Nanobody design against a Panacea domain-containing protein from Eubacteriales

Target sequence: MSNNKWYNLKCLFLNITYMNGSGEMFYAKYDAMDVAEYVLWFCETMRNRPISNLRLQKILYYIQGSYLSDFDEPIFDNKIEAWTYGPVVPDVYYSYNSFVGNKITGVVSDGSLFDSSEIYLIQEVIDAKINIPVWDLVEDTHNEMPWRMNYQEGKKVVIPTLDIKDFFDNN

Starting nanobody sequence, numbered sequentially rather than by an antibody scheme: DVQLVESGGGVVQPGGSLRLSCVASGYTYGLSRIGWYRQAPGKEREKVAHILLPDELRYADSAKGRFTISRDESKNTVYLQMNSLRPEDTAAYYCRALDSRDLKYYWGQGTLVTVSS

Computed backbone of the complex, before any changes:
Amino acid sequence: MSNNKWYNLKCLFLNITYMNGSGEMFYAKYDAMDVAEYVLWFCETMRNRPISNLRLQKILYYIQGSYLSDFDEPIFDNKIEAWTYGPVVPDVYYSYNSFVGNKITGVVSDGSLFDSSEIYLIQEVIDAKINIPVWDLVEDTHNEMPWRMNYQEGKKVVIPTLDIKDFFDNN
Amino acid sequence: DVQLVESGGGVVQPGGSLRLSCVASGYTYGLSRIGWYRQAPGKEREKVAHILLPDELRYADSAKGRFTISRDESKNTVYLQMNSLRPEDTAAYYCRALDSRDLKYYWGQGTLVTVSS
């Protein structure tokens, strides 16, 4: 039985992650901003519950972890870092800095970028997390190995994607 | 309280077959990402098979072509049909499911499969 995965020339051209020895190759179909825009739109429009940047970051982290477990690949290649208040996707965080701590509103998305199984996963994570008090979400991430193993006070250490996958595969 | 109860493990000779069952109960919202994991002595737990949406089944490379996951929604039961069993399939097999309300994973107690002559 062969476990070889052939490189797609586009993947190689786009700097997709190379296989580590004979292991699995990791690559992503989407940018984290695409996922964030859908999350923000869905929360505001389909659930009448716009969310803050802080909650957005936790939801993105759980989407990435769930996707890694279900699809054996990341939904985005953007870095997730261990910050004081839990995991953060900096590329998304800084894009919504102007809202400060306020609810993010007015984001447009129609979800046409995603497949039905991906939309199901994204919505499931949103529905599971949207009603949890945001500081309880932060505390939950502090008790999970991906953040706990990587957090260093005063630093913004990248959380390895495999640490996230291992946690979600086993918890 | 979510409960997952596995059954169907046992001792079988190489080349034999077993069917594992996982009965789910006690959930209030819904269960997703239902699947089977296994752990051999001294090894890390590994995914064997799982269900993404009703029409997408996924298998580990080691299980492809030999194992089949299926679900009987009327019985809240997930099955793992294991054919052409090999000694390296010897492990404790665990059912895992996600409660969709809080994305909390629940595990069964495990059922032991031993493949030996």
């Amino acid at each position: 039985m062969s476990n070889n995965k052939w490189y797609n020339l586009k993947c190689l051209f786009l700097n997709i992650t190379y296989m580590n020895g004979s292991g699995e190759m990791f690559y992503a179909k989407y940018d984290a901003m695409d996922v964030a825009e859908y999350v923000l739109w869905f929360c505001e429009t389909m659930r009448n519950r716009p969310i803050s940047n802080l909650r957005l970051q936790k939801i993105l982290y759980y989407i990435q972890g769930s996707y890694l477990s279900d699809f054996d690949e990341p939904i985005f290649d953007n870095k997730i870092e261990a910050w004081t208040y839990g995991p953060v996707v900096p590329d998304v965080y800084y894009s919504y800095n102007s809202f400060v701590g306020n609810k993010i509103t007015g984001v447009v998305s129609d979800g046409s970028l995603f497949d039905s199984s991906e939309i199901y996963l994204i919505q499931e994570v949103i529905d599971a997390k949207i009603n949890i008090p945001v500081w309880d979400l932060v505390e939950d991430t502090h008790n999970e190995m991906p953040w706990r193993m990587n957090y260093q006070e005063g630093k913004k250490v990248v959380i390895p994607t495999l640490d996230i996958k291992d946690f979600f595969d086993n918890n | 309280d979510v409960q997952l109860v596995e059954s169907g493990g046992g001792v079988v000779q190489p080349g034999g077959s077993l069917r594992l069952s996982c009965v789910a109960s006690g959930y209030t919202y819904g269960l997703s990402r239902i699947g089977w994991y296994r752990q051999a002595p001294g090894k890390e737990r590994e995914k064997v098979a799982h269900i993404l949406l009703p029409d997408e089944l996924r298998y580990a490379d080691s299980a492809k072509g030999r194992f089949t996951i299926s679900r009987d929604e009327s019985k809240n039961t997930v099955y793992l049909q294991m054919n052409s069993l090999r000694p390296e399939d010897t492990a404790a097999y665990y059912c895992r499911a996600l409660d969709s309300r809080d994305l909390k994973y629940y595990w069964g107690q495990g059922t032991l499969v031993t493949v030996s002559s």

All structures and binding changes described here were computed predictions, not laboratory measurements.

The first candidate carried L57I, at a CDR2 leucine that had no stable contact with the target. It ranked better than the starting design and became the current lead. Ile57 made no contact either, but the binder's Pro54 now rested against target Ser117, so the mutation may have acted indirectly by adjusting the loop.

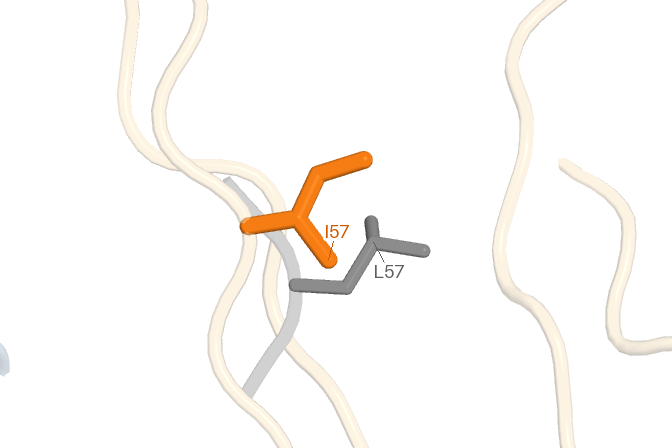
L57I, with the old side chain in gray and the new one in orange; target residues, blue in these close-ups, are too distant to be drawn here. Here and below, any dashes link polar atoms that lie close in one sampled model; the text goes by what most predictions agree on, which may be fewer bonds.

L52A shortened a CDR2 leucine that lay against target Asp70 and Phe71. The mutation was predicted to be severely damaging and was dropped. No reliable binding arrangement emerged, perhaps because nothing else in this design replaced the leucine's nonpolar contact with Phe71.

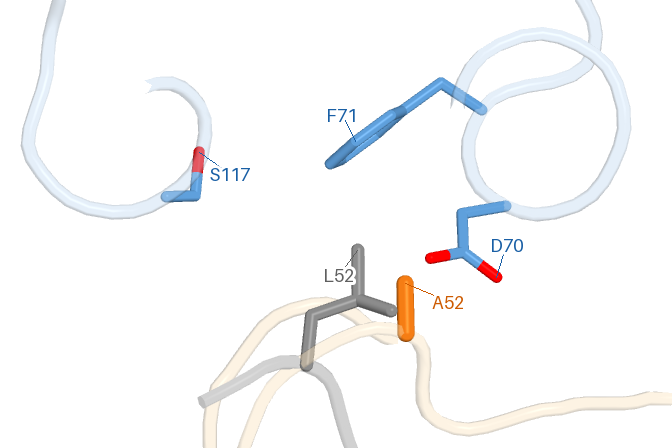
L52A with target Asp70, Phe71 and Ser117.

R58I replaced a CDR2 arginine that packed against target Phe71 and hydrogen-bonded to its backbone. It was predicted to be tolerated, with no real gain, and the lead kept Arg58. Isoleucine preserved the packing without the hydrogen bond, while the binder's Lys47 added contacts with target Asp70 and Asp72. That bond therefore seemed dispensable in this setting.

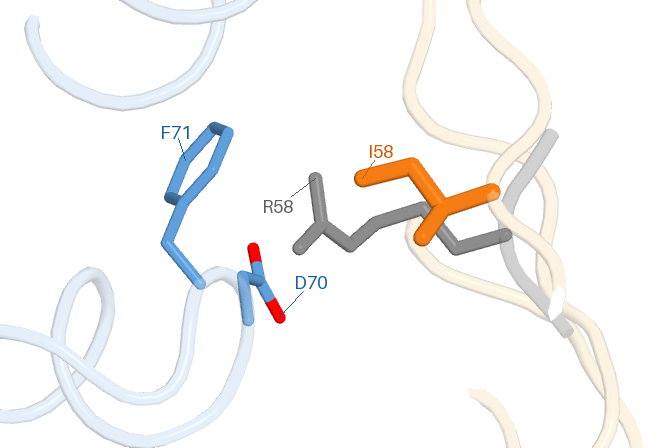
R58I with target Asp70 and Phe71.

The next candidate combined E56V and R58K in CDR2, where Glu56 had hydrogen-bonded to target Ser117 and Arg58 had held Phe71. It ranked worse than the current lead. Val56 only grazed Ser117, and Lys58 scarcely reached Phe71. The binder's Pro54 lost target Ser116 and Ser117, although Leu53 picked up the latter. A looser fit of the loop was a plausible cause.

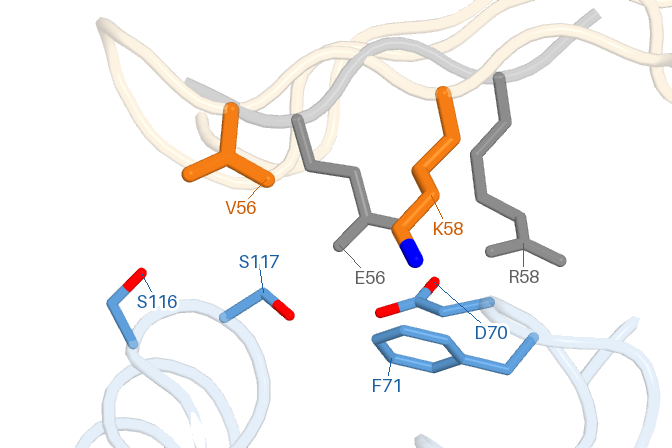
E56V and R58K with target Asp70, Phe71, Ser116 and Ser117.

L53G and Y105F altered a CDR2 leucine resting on target Tyr120 and a CDR3 tyrosine resting on target Asn171. Predicted affinity was essentially unchanged, and neither was kept. Phe105 maintained the Asn171 contact, suggesting that the ring mattered more than the hydroxyl. Gly53 hardly met Tyr120, but the binder's Ser32 and Pro54 now packed there and may have compensated, with Pro54 leaving Ser117.

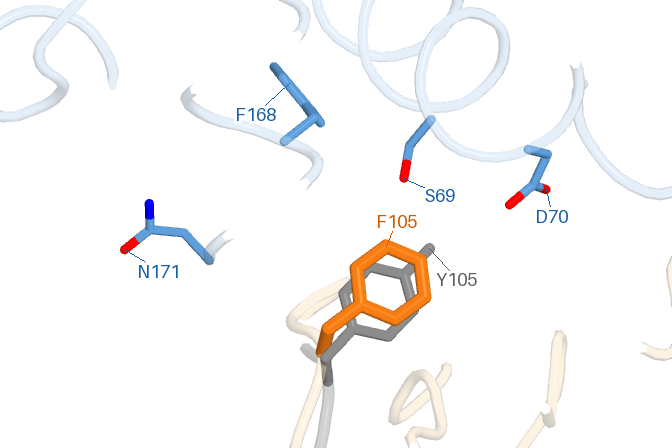
Y105F with target Ser69, Asp70, Phe168 and Asn171.

E56V was then tested alone, removing the glutamate that bonded to target Ser117. It was computed to be unfavorable, and the lead stood. The complex could not be modelled with confidence, but valine cannot form that side-chain hydrogen bond, which this version of the loop may have needed.

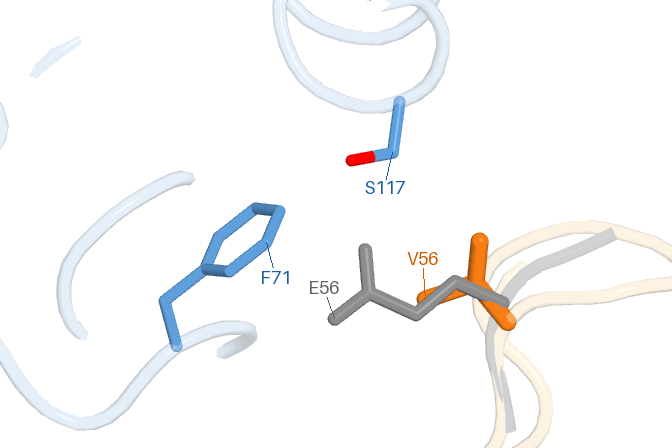
E56V with target Phe71 and Ser117.

Another candidate carried S32T, L52I, R96I and L103M. Ser32 in CDR1 had hydrogen-bonded to target Glu124, and Leu52 had covered Asp70 and Phe71. In CDR3, Arg96 had bonded to the backbone of target Asp169, and Leu103 had lain along Glu124, Val125 and Ala128. Predicted affinity decreased sharply, and the set was discarded. With four contact residues changed and no dependable model, the loss could not be traced to any one.

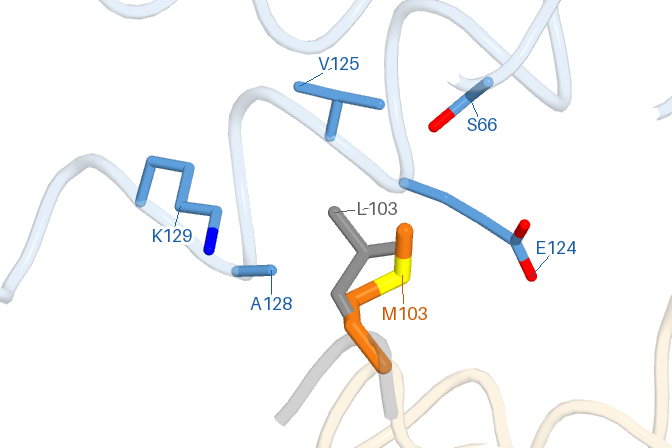
L103M with target Ser66, Glu124, Val125, Ala128 and Lys129.

L53S, R96N, S100G and Y105F came together next. The original residues had contacted target Tyr120, the Asp169 backbone, Glu124 and Asn171, respectively, with Ser100 in CDR3 contributing a hydrogen bond. This candidate ranked far worse and was set aside. Its placement on the target was uncertain. Like the previous set it removed Arg96, hinting that a long, positively charged hydrogen-bond donor was valuable there, though that change was not isolated.

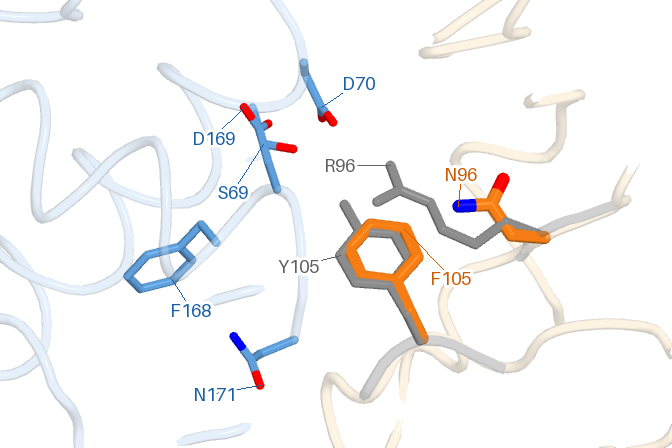
R96N and Y105F, overlaid on the earlier design's pose, with target Ser69, Asp70, Phe168, Asp169 and Asn171.

Pairing L52A with R58K changed two residues that touched target Phe71, the leucine also touching Asp70. The pair was expected to hurt badly, and the lead was unchanged. Again there was no trustworthy complex, and lysine at 58 was apparently not enough to offset the missing leucine.

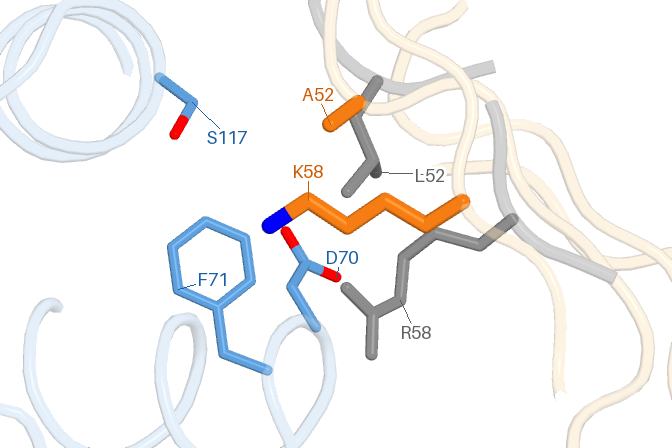
L52A and R58K with target Asp70, Phe71 and Ser117.

The following candidate joined L52A, E56V, R58K and L98T. Leu52 and Arg58 had packed against target Phe71, Glu56 had bonded to Ser117, and Leu98 in CDR3 had only brushed Glu124. The combination was predicted to be advantageous, and all four mutations entered the current lead. Ala52 retained Asp70, Val56 now joined Lys58 on Phe71, and Thr98 had no lasting contact. In the framework, Tyr37 gained packing and a hydrogen bond to the backbone of target Asp169, and Lys47 formed a salt bridge with that aspartate. Valine may have taken over the leucine's nonpolar role, which would explain why L52A and E56V had fared poorly apart. A contribution from L98T could not be separated out.

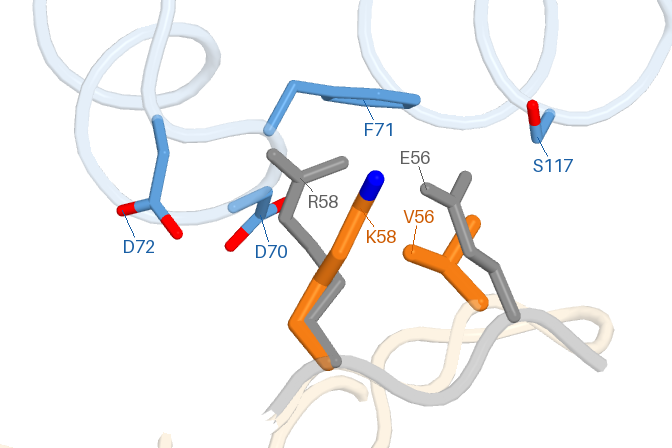
E56V and R58K, with the old binder overlaid on the new pose, beside target Asp70, Phe71, Asp72 and Ser117.

V56D and K58R replaced the two residues now lying against target Phe71. They were computed to be strongly unfavorable and were not adopted. Arg58 still packed on the ring, but Asp56 had only marginal contact with Phe71 and Ser117. Despite added packing by the binder's Ser32 and Leu53, its Tyr37 lost target Asp169. With Leu52 gone, an acidic residue at 56 probably left Phe71 short of nonpolar cover.

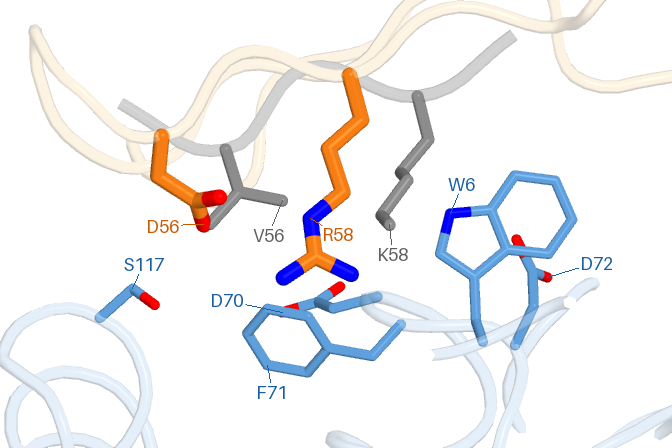
V56D and K58R with target Trp6, Asp70, Phe71, Asp72 and Ser117.

G30Y put a large side chain on a CDR1 glycine that had no consistent target contact. Predicted affinity increased, and the mutation was carried forward. Tyr30 hydrogen-bonded to target Tyr120, apparently extending the interface across a gap that glycine could not span.

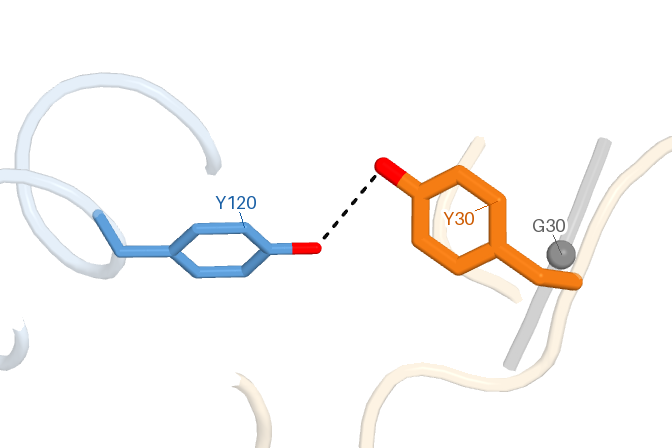
G30Y with target Tyr120.

Y30R and Y105H exchanged the tyrosine bonded to target Tyr120 and the one packed against target Asn171. The candidate ranked much worse, so both tyrosines stayed. Arg30 still bonded to Tyr120, and His105 kept the packing and bonded to the Asn171 backbone, while the binder's Arg96 lost its own bond to that backbone. These modest differences did not explain so large a drop.

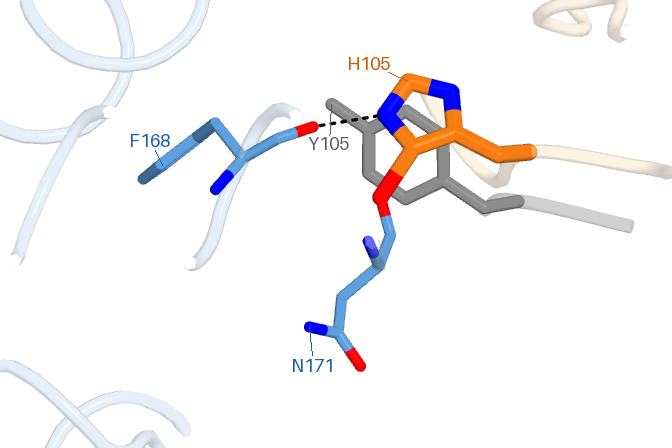
Y105H with target Phe168 and Asn171.

I34Y and S100G changed a CDR1 isoleucine with no regular target contact and a serine that by now only skimmed target Glu124. The pair was expected to help and became part of the current lead. Tyr34 made no steady contact, and Gly100 only lightly approached Glu124 and Ala128. The binder's His50 moved its hydrogen bond from the backbone of target Asp70 to the side chain, Lys58 gained packing on Asp72, and Lys47 lost a bond to Ser69. The benefit was probably indirect and could not be assigned to either mutation.

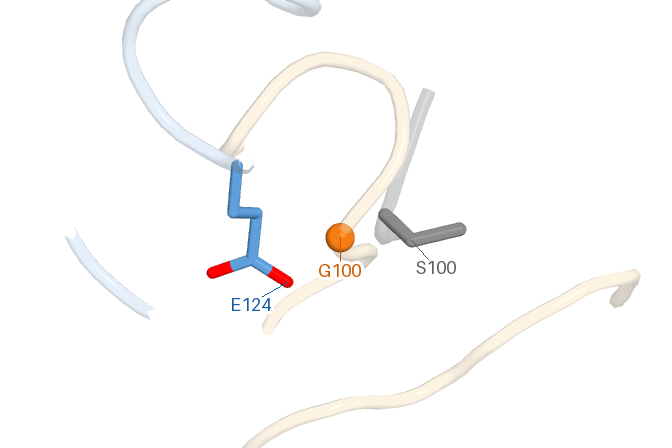
S100G with target Glu124.

K58Q removed the charge from the lysine lying against target Phe71 and Asp72. It was predicted to be damaging and was rejected. Gln58 kept only Phe71, and the binder shifted, with CDR1 gaining contacts at target Tyr120 and Glu124 while Tyr37 lost Asp169. Lysine near the acidic Asp72 may have steadied this arrangement, although uncharged isoleucine had been tolerated in the earlier loop.

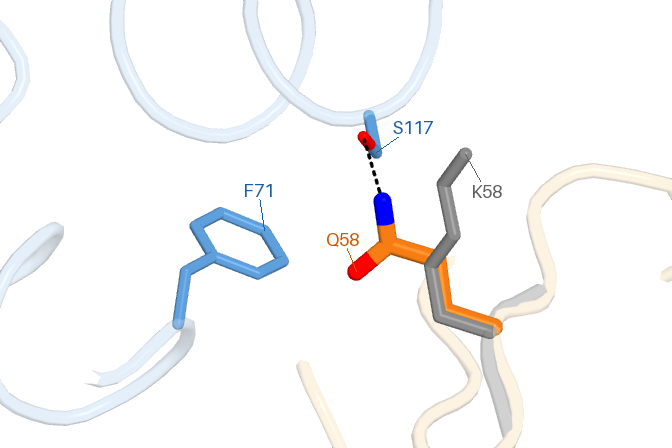
K58Q, with the old binder overlaid on the new pose, beside target Phe71 and Ser117.

The best design overall carried G30Y, I34Y, L52A, E56V, L57I, R58K, L98T and S100G. It ranked far better than the start and had a confidently predicted interface.

Final sequence: DVQLVESGGGVVQPGGSLRLSCVASGYTYYLSRYGWYRQAPGKEREKVAHIALPDVIKYADSAKGRFTISRDESKNTVYLQMNSLRPEDTAAYYCRATDGRDLKYYWGQGTLVTVSS

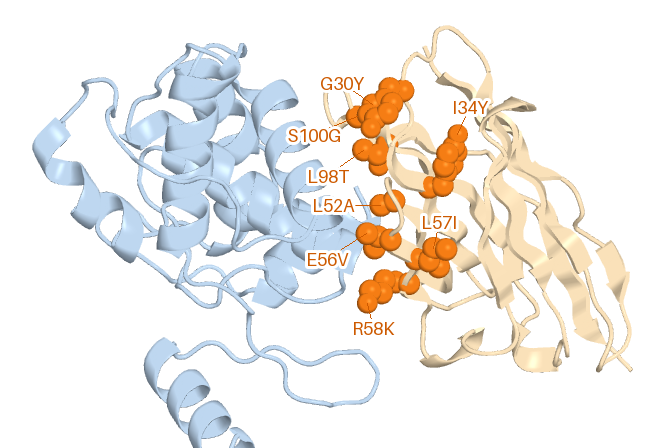
The whole final complex, with the target in pale blue, the binder in pale orange and the side chains that differ from the start as orange spheres.

Overall, the predictions favored nonpolar cover for target Phe71 and positive or hydrogen-bonding partners for the acidic residues. Phe71 was best served by binder Val56 and Lys58, in the company of Ala52. Binder Arg33 formed salt bridges with target Asp70 and Glu124, backed by hydrogen bonds from His50 and Ser32, while Lys47 paired with Asp72 and Asp169. The target's C-terminal stretch, Phe168 to Asn171, offered backbone hydrogen bonds to binder Tyr37, Arg96 and Trp107, and accepted tyrosine or phenylalanine at binder position 105. On the helix, target Tyr120 suited binder Tyr30, Leu53 and Pro54, and Val125 and Ala128 met the nonpolar Leu103. Several of these contacts were never tested singly.

The predictions disfavored introducing Ala52 or Val56 without the accompanying mutations, as well as glutamine at 58 in the remodelled loop. They also argued against V56D with K58R, Y30R with Y105H, and the combinations that removed Arg96.